# Designing a nanobody against a YdhG-like protein

Our target is a YdhG-like domain-containing protein from Aliicoccus persicus.

Target sequence: MDINEYLDGYSETQQAFVQEIFDWISEKYPQLKQEVKWNQPMYTHEGTYIIAFSLSKAHMSVSPEFKGMDVFKDKIEAAGYTHSKMLFRIKYTDKVDYDLLSEMIEFNIEDKAGYTKFWRG

Starting nanobody, numbered sequentially along the chain: QVQLQESGGGLVQAGGSLRLSCAASERSDNIFLMGWFRQAPGREREFLAQIFWEEGITYYAESVKDRTTISRDNAKNTVYLEMNNLNADDTGIYFCAAIILLEDLGGALKEYWGQGTQVTVSS

Co-folded model of the target and the binder:
């Protein structure tokens, strides 16, 4: 499944919301590869997981892996996003904190430099 | 460490249903998600369904969503797959998979796969 096929299953509002974020990631981080794995659109760097997304009716879930969740827990909460152990949620009505997304993405790129396995292990 | 044990496969008549289960041997509070895949002979493994463990949110492959249900029992570390109205195209090996956090390894996430259970749909 490619990203366009994934998005076809969602409303125009959901597609626009998510596409804006994905376009921003692709433009700012051209070294990342966009793909769909585990039915989740995601970005990888040289085969390793950097950040992934999954869409539900009311929100987009975001996962920068457990270490990313752990490192950024306070900033996630300060941005007003709910979270579980492994993901946080941006409602389609929320403002997207692009500075936070940048920090998470850049953290994982640096922390996983040279890493080739898909999951941090 | 973690082992996934599938059960419930076998021979099913066309139009019938399958009900599979998969138990994870340990680390019930560390499951991120579990899911089901299948592989028909000579084909690539395809995604069927998944459930995010803490959230309970489910996702399905479009091709099977009308007749498929994934569910979980937290107390038993077990994920279930029910699929109705089976046909010959549903024949294959059904795999349980899980993404599990290994806190003792610095918060690593690891992907685990069961050995698979054969489902054969006869007409």
């Amino acid at each position: 499944m490619d990203i366009n096929e994934y998005l076809d299953g969602y409303s125009e509002t959901q597609q626009a919301f998510v596409q804006e974020i994905f376009d921003w990631i692709s433009e700012k981080y051209p070294q990342l590869k966009q793909e769909v794995k585990w039915n989740q659109p995601m970005y990888t760097h040289e085969g390793t997981y950097i950040i992934a997304f999954s869409l539900s009716k009311a929100h987009m879930s975001v996962s920068p892996e457990f270490k990313g969740m752990d490192v950024f827990k306070d900033k996630i909460e300060a941005a007003g996003y709910t979270h579980s152990k492994m993901l946080f949620r941006i409602k389609y009505t929320d403002k997207v904190d692009y500075d936070l997304l940048s920090e998470m993405i850049e953290f994982n790129i640096e922390d996983k430099a040279g890493y080739t396995k898909f999951w941090r292990g | 460490q973690v082992q996934l044990q599938e059960s419930g496969g076998g021979l099913v008549q066309a139009g019938g249903s399958l009900r599979l289960s998969c138990a994870a041997s340990e680390r019930s509070d560390n499951i991120f998600l579990m899911g089901w895949f299948r592989q028909a002979p000579g084909r690539e493994r395809e995604f069927l369904a998944q459930i995010f463990w803490e959230e309970g949110i489910t996702y399905y492959a479009e091709s099977v969503k009308d007749r498929t249900t994934i569910s979980r029992d937290n107390a038993k570390n077990t994920v279930y797959l029910e699929m109705n109205n089976l046909n010959a195209d549903d024949t294959g090996i059904y795999f349980c998979a899980a993404i599990i956090l290994l806190e003792d390894l610095g918060g690593a996430l690891k992907e685990y796969w069961g050995q698979g259970t054969q489902v054969t749909v006869s007409s």

Every structure here is a prediction, and each verdict on whether a mutation helps, harms or maintains binding comes from computation, not measurement.

## 1. Glutamine in place of Asp29

We begin in the nanobody's CDR1, with glutamine in place of Asp29, which only grazes the target's Lys85. By the score, the variant is level with the starting design, which remains the running best. Gln29 finds no lasting partner, so the negative charge here seems dispensable.

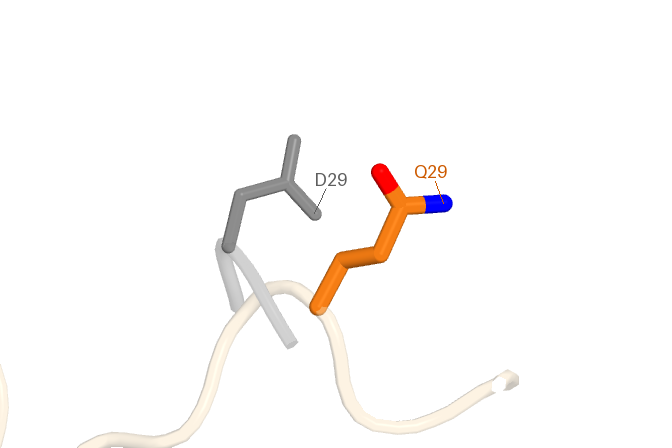
Glutamine in place of Asp29, with the old side chain gray and the new one orange; target residues, blue in these close-ups, are too distant to appear here. Dashes in these pictures mark polar contacts in a single prediction; the description keeps to bonds found in a majority of the models.

## 2. Leucine in place of Phe32

Further along CDR1, we put leucine in place of Phe32, whose ring rests on the target's Met86 and Leu87. Predicted binding is weaker. Leu32 lies against the target's Lys85 and Met86 but misses Leu87, and several contacts shift elsewhere. A smaller, branched side chain probably covers this nonpolar patch less well than a flat ring.

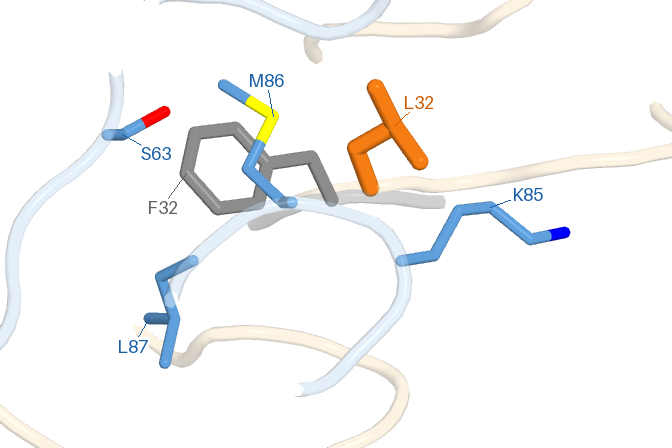
Leucine in place of Phe32, beside the target's Lys85, Met86 and Leu87.

## 3. Leucine in place of Glu55

Now to CDR2, with leucine in place of Glu55. This glutamate hydrogen-bonds to the target's Ser84, leans on Leu87 and forms a salt bridge with Arg89. The variant is far inferior by the score, and the model cannot place it on the target with confidence. Leucine can make neither polar interaction, which is a plausible cause, though we have no reliable structure to inspect.

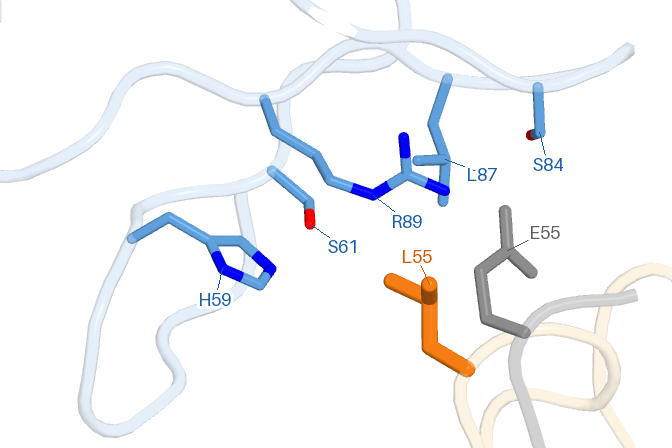
Leucine in place of Glu55, with the target's Ser84, Leu87 and Arg89.

## 4. Lysine in place of Phe32

Here is lysine in place of Phe32, the CDR1 ring on the target's Met86 and Leu87. Predicted binding is much weaker, and no trustworthy binding arrangement emerges. Presumably a charge is poorly suited to that greasy surface, especially with the target's own Lys85 nearby. So phenylalanine leads at this position, leucine trails it, and lysine is far behind.

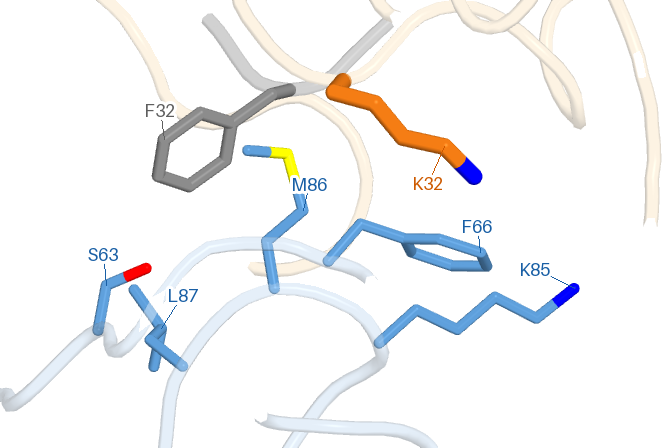
Lysine in place of Phe32, near the target's Lys85, Met86 and Leu87.

## 5. Serine in place of Tyr59

Next comes serine in place of Tyr59 in CDR2. The tyrosine lies against the target's Ser54 and Leu55 and hydrogen-bonds to the Leu55 backbone. This variant is superior by the score and becomes the running best.

Yet Ser59 merely brushes the target's Asn39. Elsewhere, the nanobody's Phe47 gains contact with the target's Trp38, while its Glu111 loses a hydrogen bond to that tryptophan. Perhaps removing the bulky ring lets the nanobody settle more comfortably, but the contacts give no clear explanation.

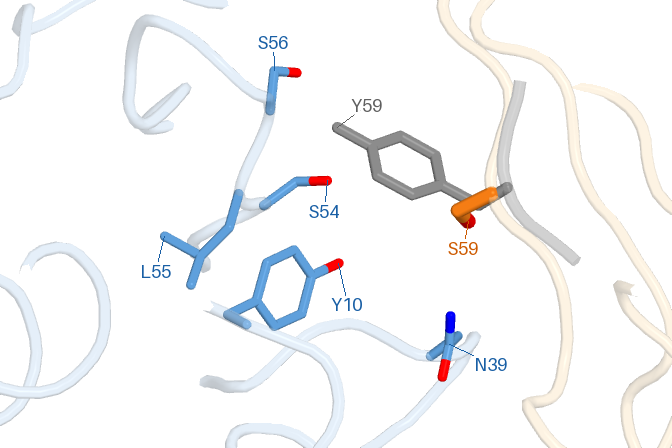
Serine in place of Tyr59, with the target's Asn39, Ser54 and Leu55.

## 6. Arginine in place of Gly107

Keeping Ser59, we move to CDR3 and try arginine in place of Gly107, which is in faint contact with the target's Phe66. Predicted binding is essentially unchanged, so the glycine stays. Arg107 does lie against Phe66 and forms a salt bridge with the target's Asp70. The cost of ordering a long side chain and taking it out of water may cancel those gains.

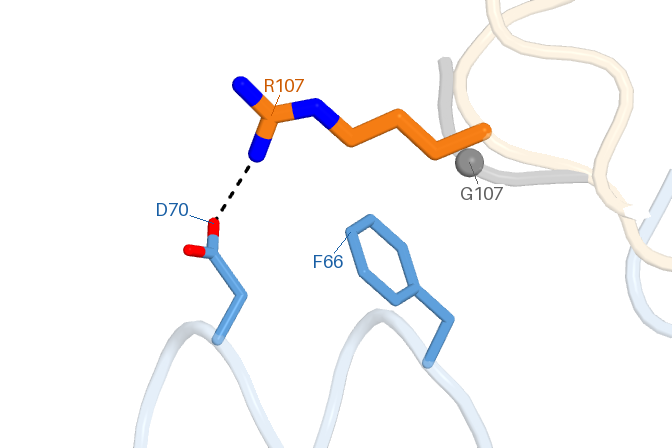
Arginine in place of Gly107, with the target's Phe66 and Asp70.

## 7. Valine in place of Ala108

One step along CDR3, we have valine in place of Ala108, which sits against the target's last residue, Gly121. The score puts the variant on a par with the running best, and we keep alanine. Valine reaches the target's Arg120 as well, but extra contact with a chain end, often a mobile region, may be worth little.

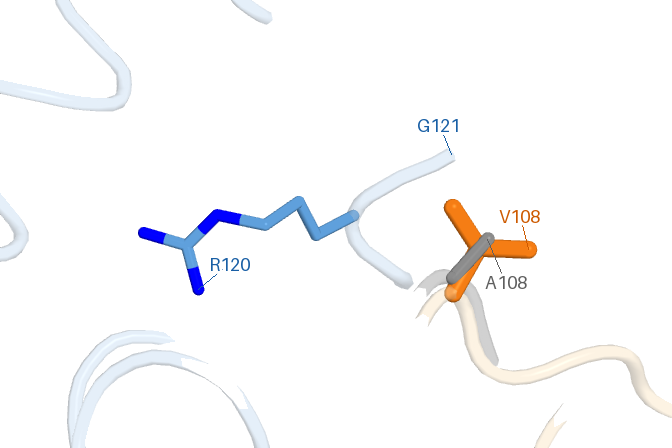
Valine in place of Ala108, beside the target's Arg120 and Gly121.

## 8. Tyrosine in place of Glu54, lysine in place of Gly107

This variant carries tyrosine in place of Glu54 in CDR2 and lysine in place of Gly107 in CDR3. The glutamate rests on the target's Ser84 and hydrogen-bonds to the Lys85 backbone, while the glycine skims Phe66.

Predicted binding comes out far weaker. Tyr54 still meets the target's Ser84 but loses the backbone hydrogen bond, and Lys107 lies along Phe66. We might suspect the lost bond, since arginine was tolerated at 107, but this variant alone cannot separate the two mutations.

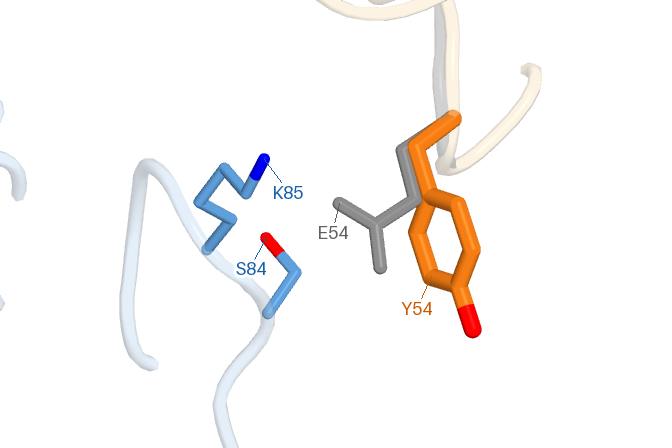
Tyrosine in place of Glu54, with the target's Ser84 and Lys85.

## 9. Glycine in place of Glu111

Consider glycine in place of Glu111, a CDR3 residue that lies against the target's Trp38 and hydrogen-bonds to Trp119. By the score, the variant is inferior by a wide margin. Gly111 holds neither tryptophan, and the nanobody's Phe47 also comes away from Trp38. New salt bridges elsewhere do not compensate, which suggests that engaging these two rings matters more. Glycine may also loosen the loop.

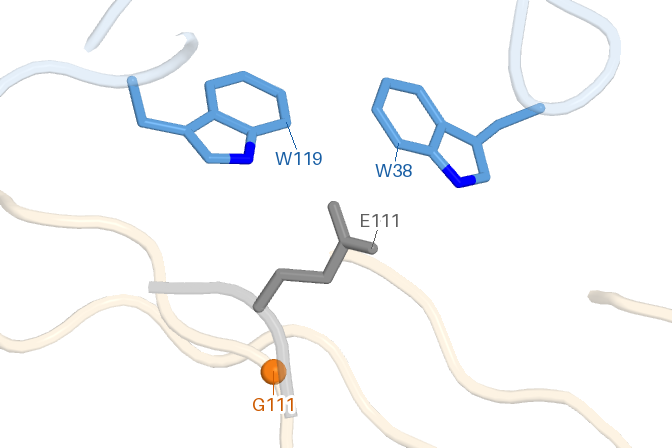
Glycine in place of Glu111, with the target's Trp38 and Trp119.

## 10. Serine in place of Ile57

Back in CDR2, we try serine in place of Ile57, which lightly touches the target's Ser56, His59 and Ser61. Predicted binding weakens. Ser57 has no persistent contact, and the nanobody's Glu55 loses packing against the target's Ser84, although it gains a salt bridge to Arg89 that the running best lacks. Isoleucine may help shape the loop, beyond what its light contacts imply.

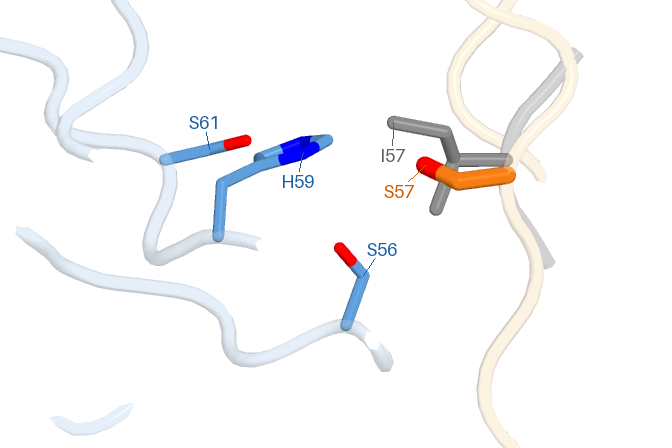
Serine in place of Ile57, near the target's Ser56, His59 and Ser61.

## 11. Proline in place of Ile99

In CDR3, we put proline in place of Ile99, which nestles against the target's Trp38 and Trp119. The result is greatly inferior by the score. Notice that Pro99 still touches both rings. Farther away, the nanobody's Phe47 leaves Trp38, and its Glu54 loses the hydrogen bond to the target's Lys85 backbone. Proline restricts the main chain and lacks an amide hydrogen, so it may distort the loop and shift the whole fit.

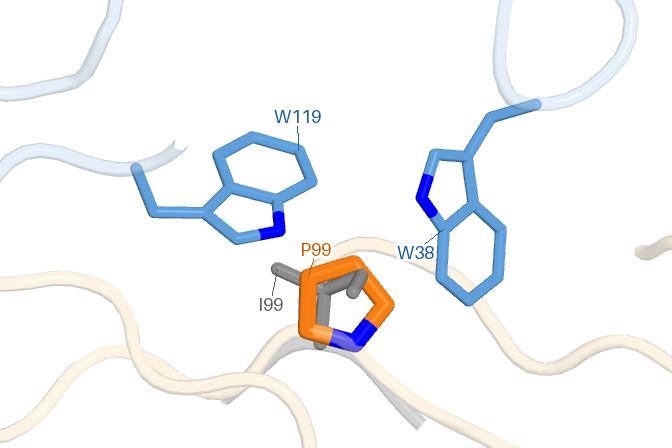
Proline in place of Ile99, against the target's Trp38 and Trp119.

## 12. Tyrosine in place of Glu54

Now we take tyrosine in place of Glu54 by itself, changing the CDR2 residue that contacts the target's Ser84 and bonds to the Lys85 backbone. Predicted binding is much weaker. Once more Tyr54 keeps the Ser84 contact without the hydrogen bond. This mutation is therefore enough to account for the earlier pair's large drop, probably because the ring cannot reproduce glutamate's polar fit.

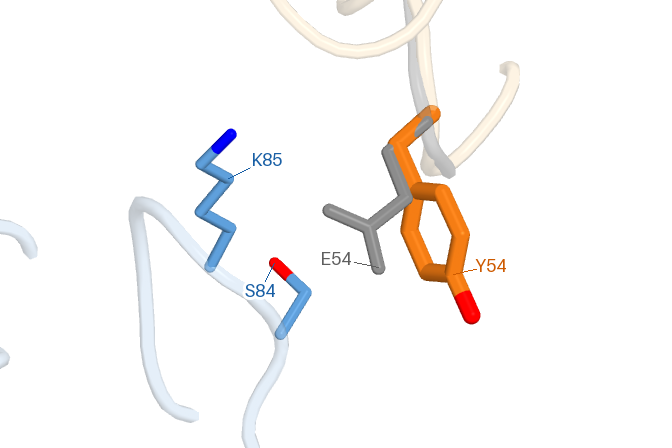
Tyrosine in place of Glu54 as a single mutation, beside the target's Ser84 and Lys85.

## 13. Methionine in place of Leu109, glutamate in place of Lys110

Two CDR3 neighbors change together: methionine in place of Leu109 and glutamate in place of Lys110. The leucine packs against the target's Glu65, Met86 and Trp119, and its backbone hydrogen-bonds to that of Arg120. The lysine has no regular partner on the target. Predicted binding is stronger, and both mutations enter the running best.

Met109 retains the Trp119 contact and the backbone bond, while Glu110 stays clear of the target. The nanobody's Asp104 now rests on the target's Phe66 and takes over from Glu103 in a salt bridge with Lys85. A better-seated loop could explain the gain, but we cannot credit either mutation individually.

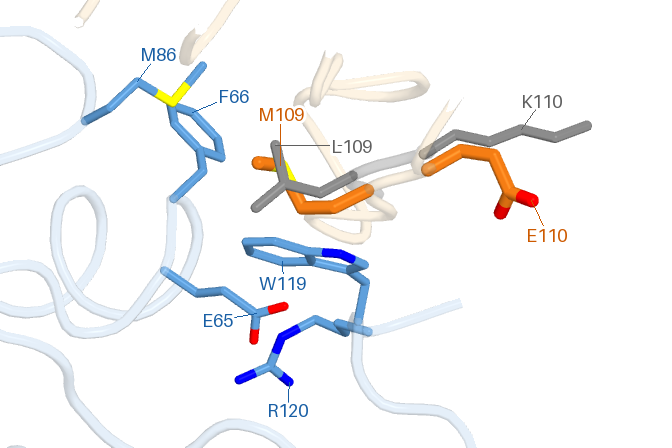
Methionine in place of Leu109 and glutamate in place of Lys110, with the target's Glu65, Met86, Trp119 and Arg120.

## 14. Methionine in place of Leu33

On that background, we put methionine in place of Leu33, a CDR1 residue touching the target's Trp38. The score rates this variant superior, making it the running best. Met33 reaches both Trp38 and Trp119, and its longer, flexible side chain likely fits the rings better. The nanobody's Ser59 also gains a hydrogen bond to the target's Asn39, while its Gln50 gives up bonds to the Trp38 backbone and Gln40.

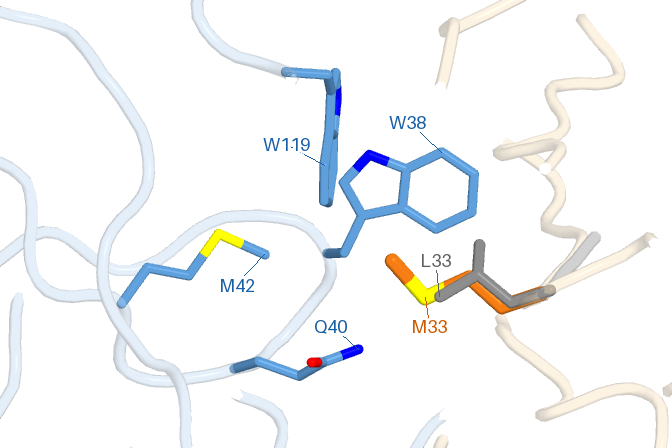
Methionine in place of Leu33, with the target's Trp38, Gln40, Met42 and Trp119.

## 15. Isoleucine in place of Glu54, glutamine in place of Ser59

In CDR2, we combine isoleucine in place of Glu54 with glutamine in place of Ser59. The glutamate contacts the target's Ser84 and bonds to the Lys85 backbone, and the serine bonds to Asn39.

Predicted binding is far weaker. Gln59 hydrogen-bonds to the target's Tyr10, Asn39, Ser54 and Leu55 backbone, but Ile54 hardly reaches Lys85. Losing the glutamate's bond is a likely cause, as with tyrosine, although the larger residue at 59 could contribute too.

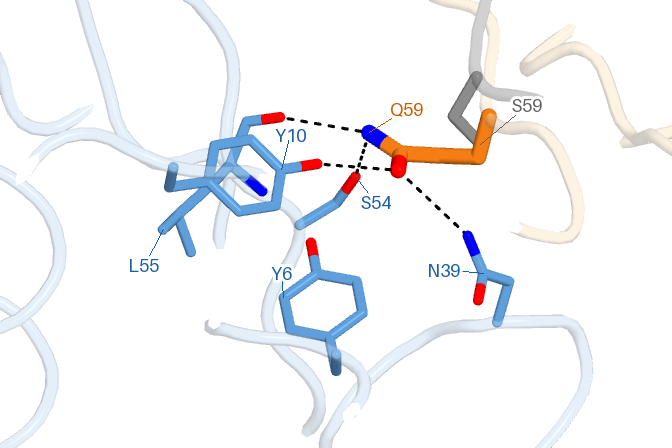
Glutamine in place of Ser59, with the target's Tyr10, Asn39, Ser54 and Leu55.

## 16. Methionine in place of Gly35

At the end of CDR1, we try methionine in place of Gly35, which is just within reach of the target's Trp38. This variant proves markedly inferior by the score. Met35 does press on Trp38, but the nanobody's Gln50 loses that ring, its Met33 loses the target's Trp119, and its Ser59 loses the bond to Asn39. Glycine apparently leaves room that Trp38 needs.

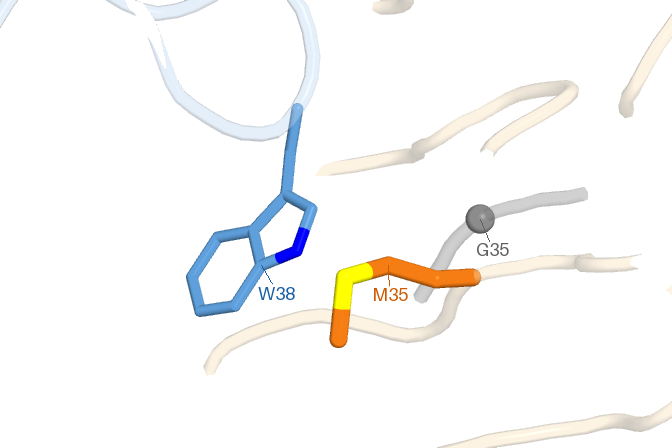
Methionine in place of Gly35, against the target's Trp38.

## 17. Lysine in place of Asn30

Also in CDR1, we put lysine in place of Asn30, which hydrogen-bonds to the target's Lys85. Predicted binding holds about steady, and the running best stands. Lys30 only grazes the target's Met86, and the bond from the nanobody's Ser59 to the target's Asn39 disappears too. Neither lost hydrogen bond appears essential.

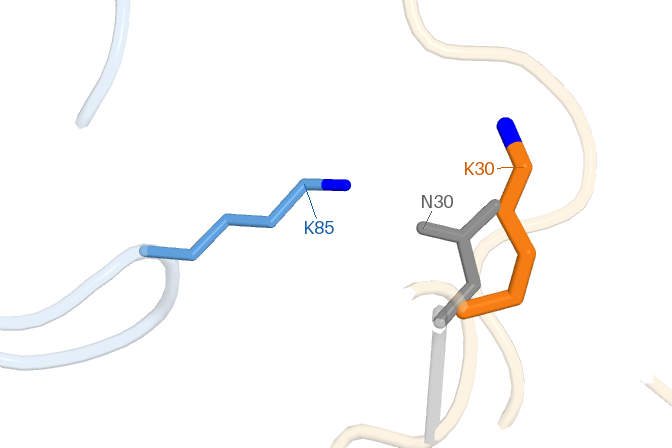
Lysine in place of Asn30, near the target's Lys85.

## The overall best

The best design is variant 14, which carries Met33, Ser59, Met109 and Glu110. Its predicted binding is far stronger than that of the starting nanobody, and its interface is modelled with confidence.

Final sequence: QVQLQESGGGLVQAGGSLRLSCAASERSDNIFMMGWFRQAPGREREFLAQIFWEEGITSYAESVKDRTTISRDNAKNTVYLEMNNLNADDTGIYFCAAIILLEDLGGAMEEYWGQGTQVTVSS

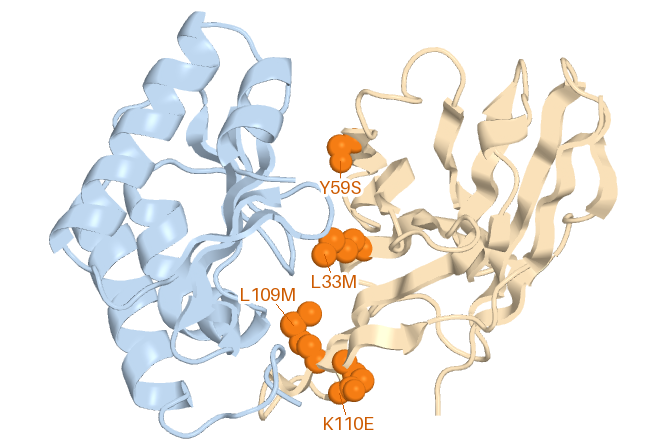
The whole final complex, with the target pale blue, the nanobody pale orange and the side chains that differ from the start as orange spheres.

## What this target wants

The predictions favor a close, largely nonpolar fit around the target's Trp38 and Trp119. The nanobody's Met33 and Ile99 touch both rings. Its Phe37, Phe47, Gln50 and Ala97 surround Trp38, with Gly35 leaving space, while Met109 packs against Trp119 and Glu111 hydrogen-bonds to it.

Along the target's stretch from Ser84 to Leu87, they favor an aromatic ring at nanobody position 32, over Met86, and glutamates at 54 and 55, bonding to the Lys85 backbone and Ser84. Nearby, isoleucine is preferred to serine at 57, and a small serine to tyrosine at 59.

They argue against bulk at 35, proline at 99, lysine or leucine at 32, and giving up the glutamates at 54, 55 or 111. The single mutations at 29, 30, 107 and 108 make little difference. Throughout, extra contacts alone do not ensure stronger predicted binding, so the designs to favor are those that preserve the fit around the two tryptophans and the polar anchors in CDR2.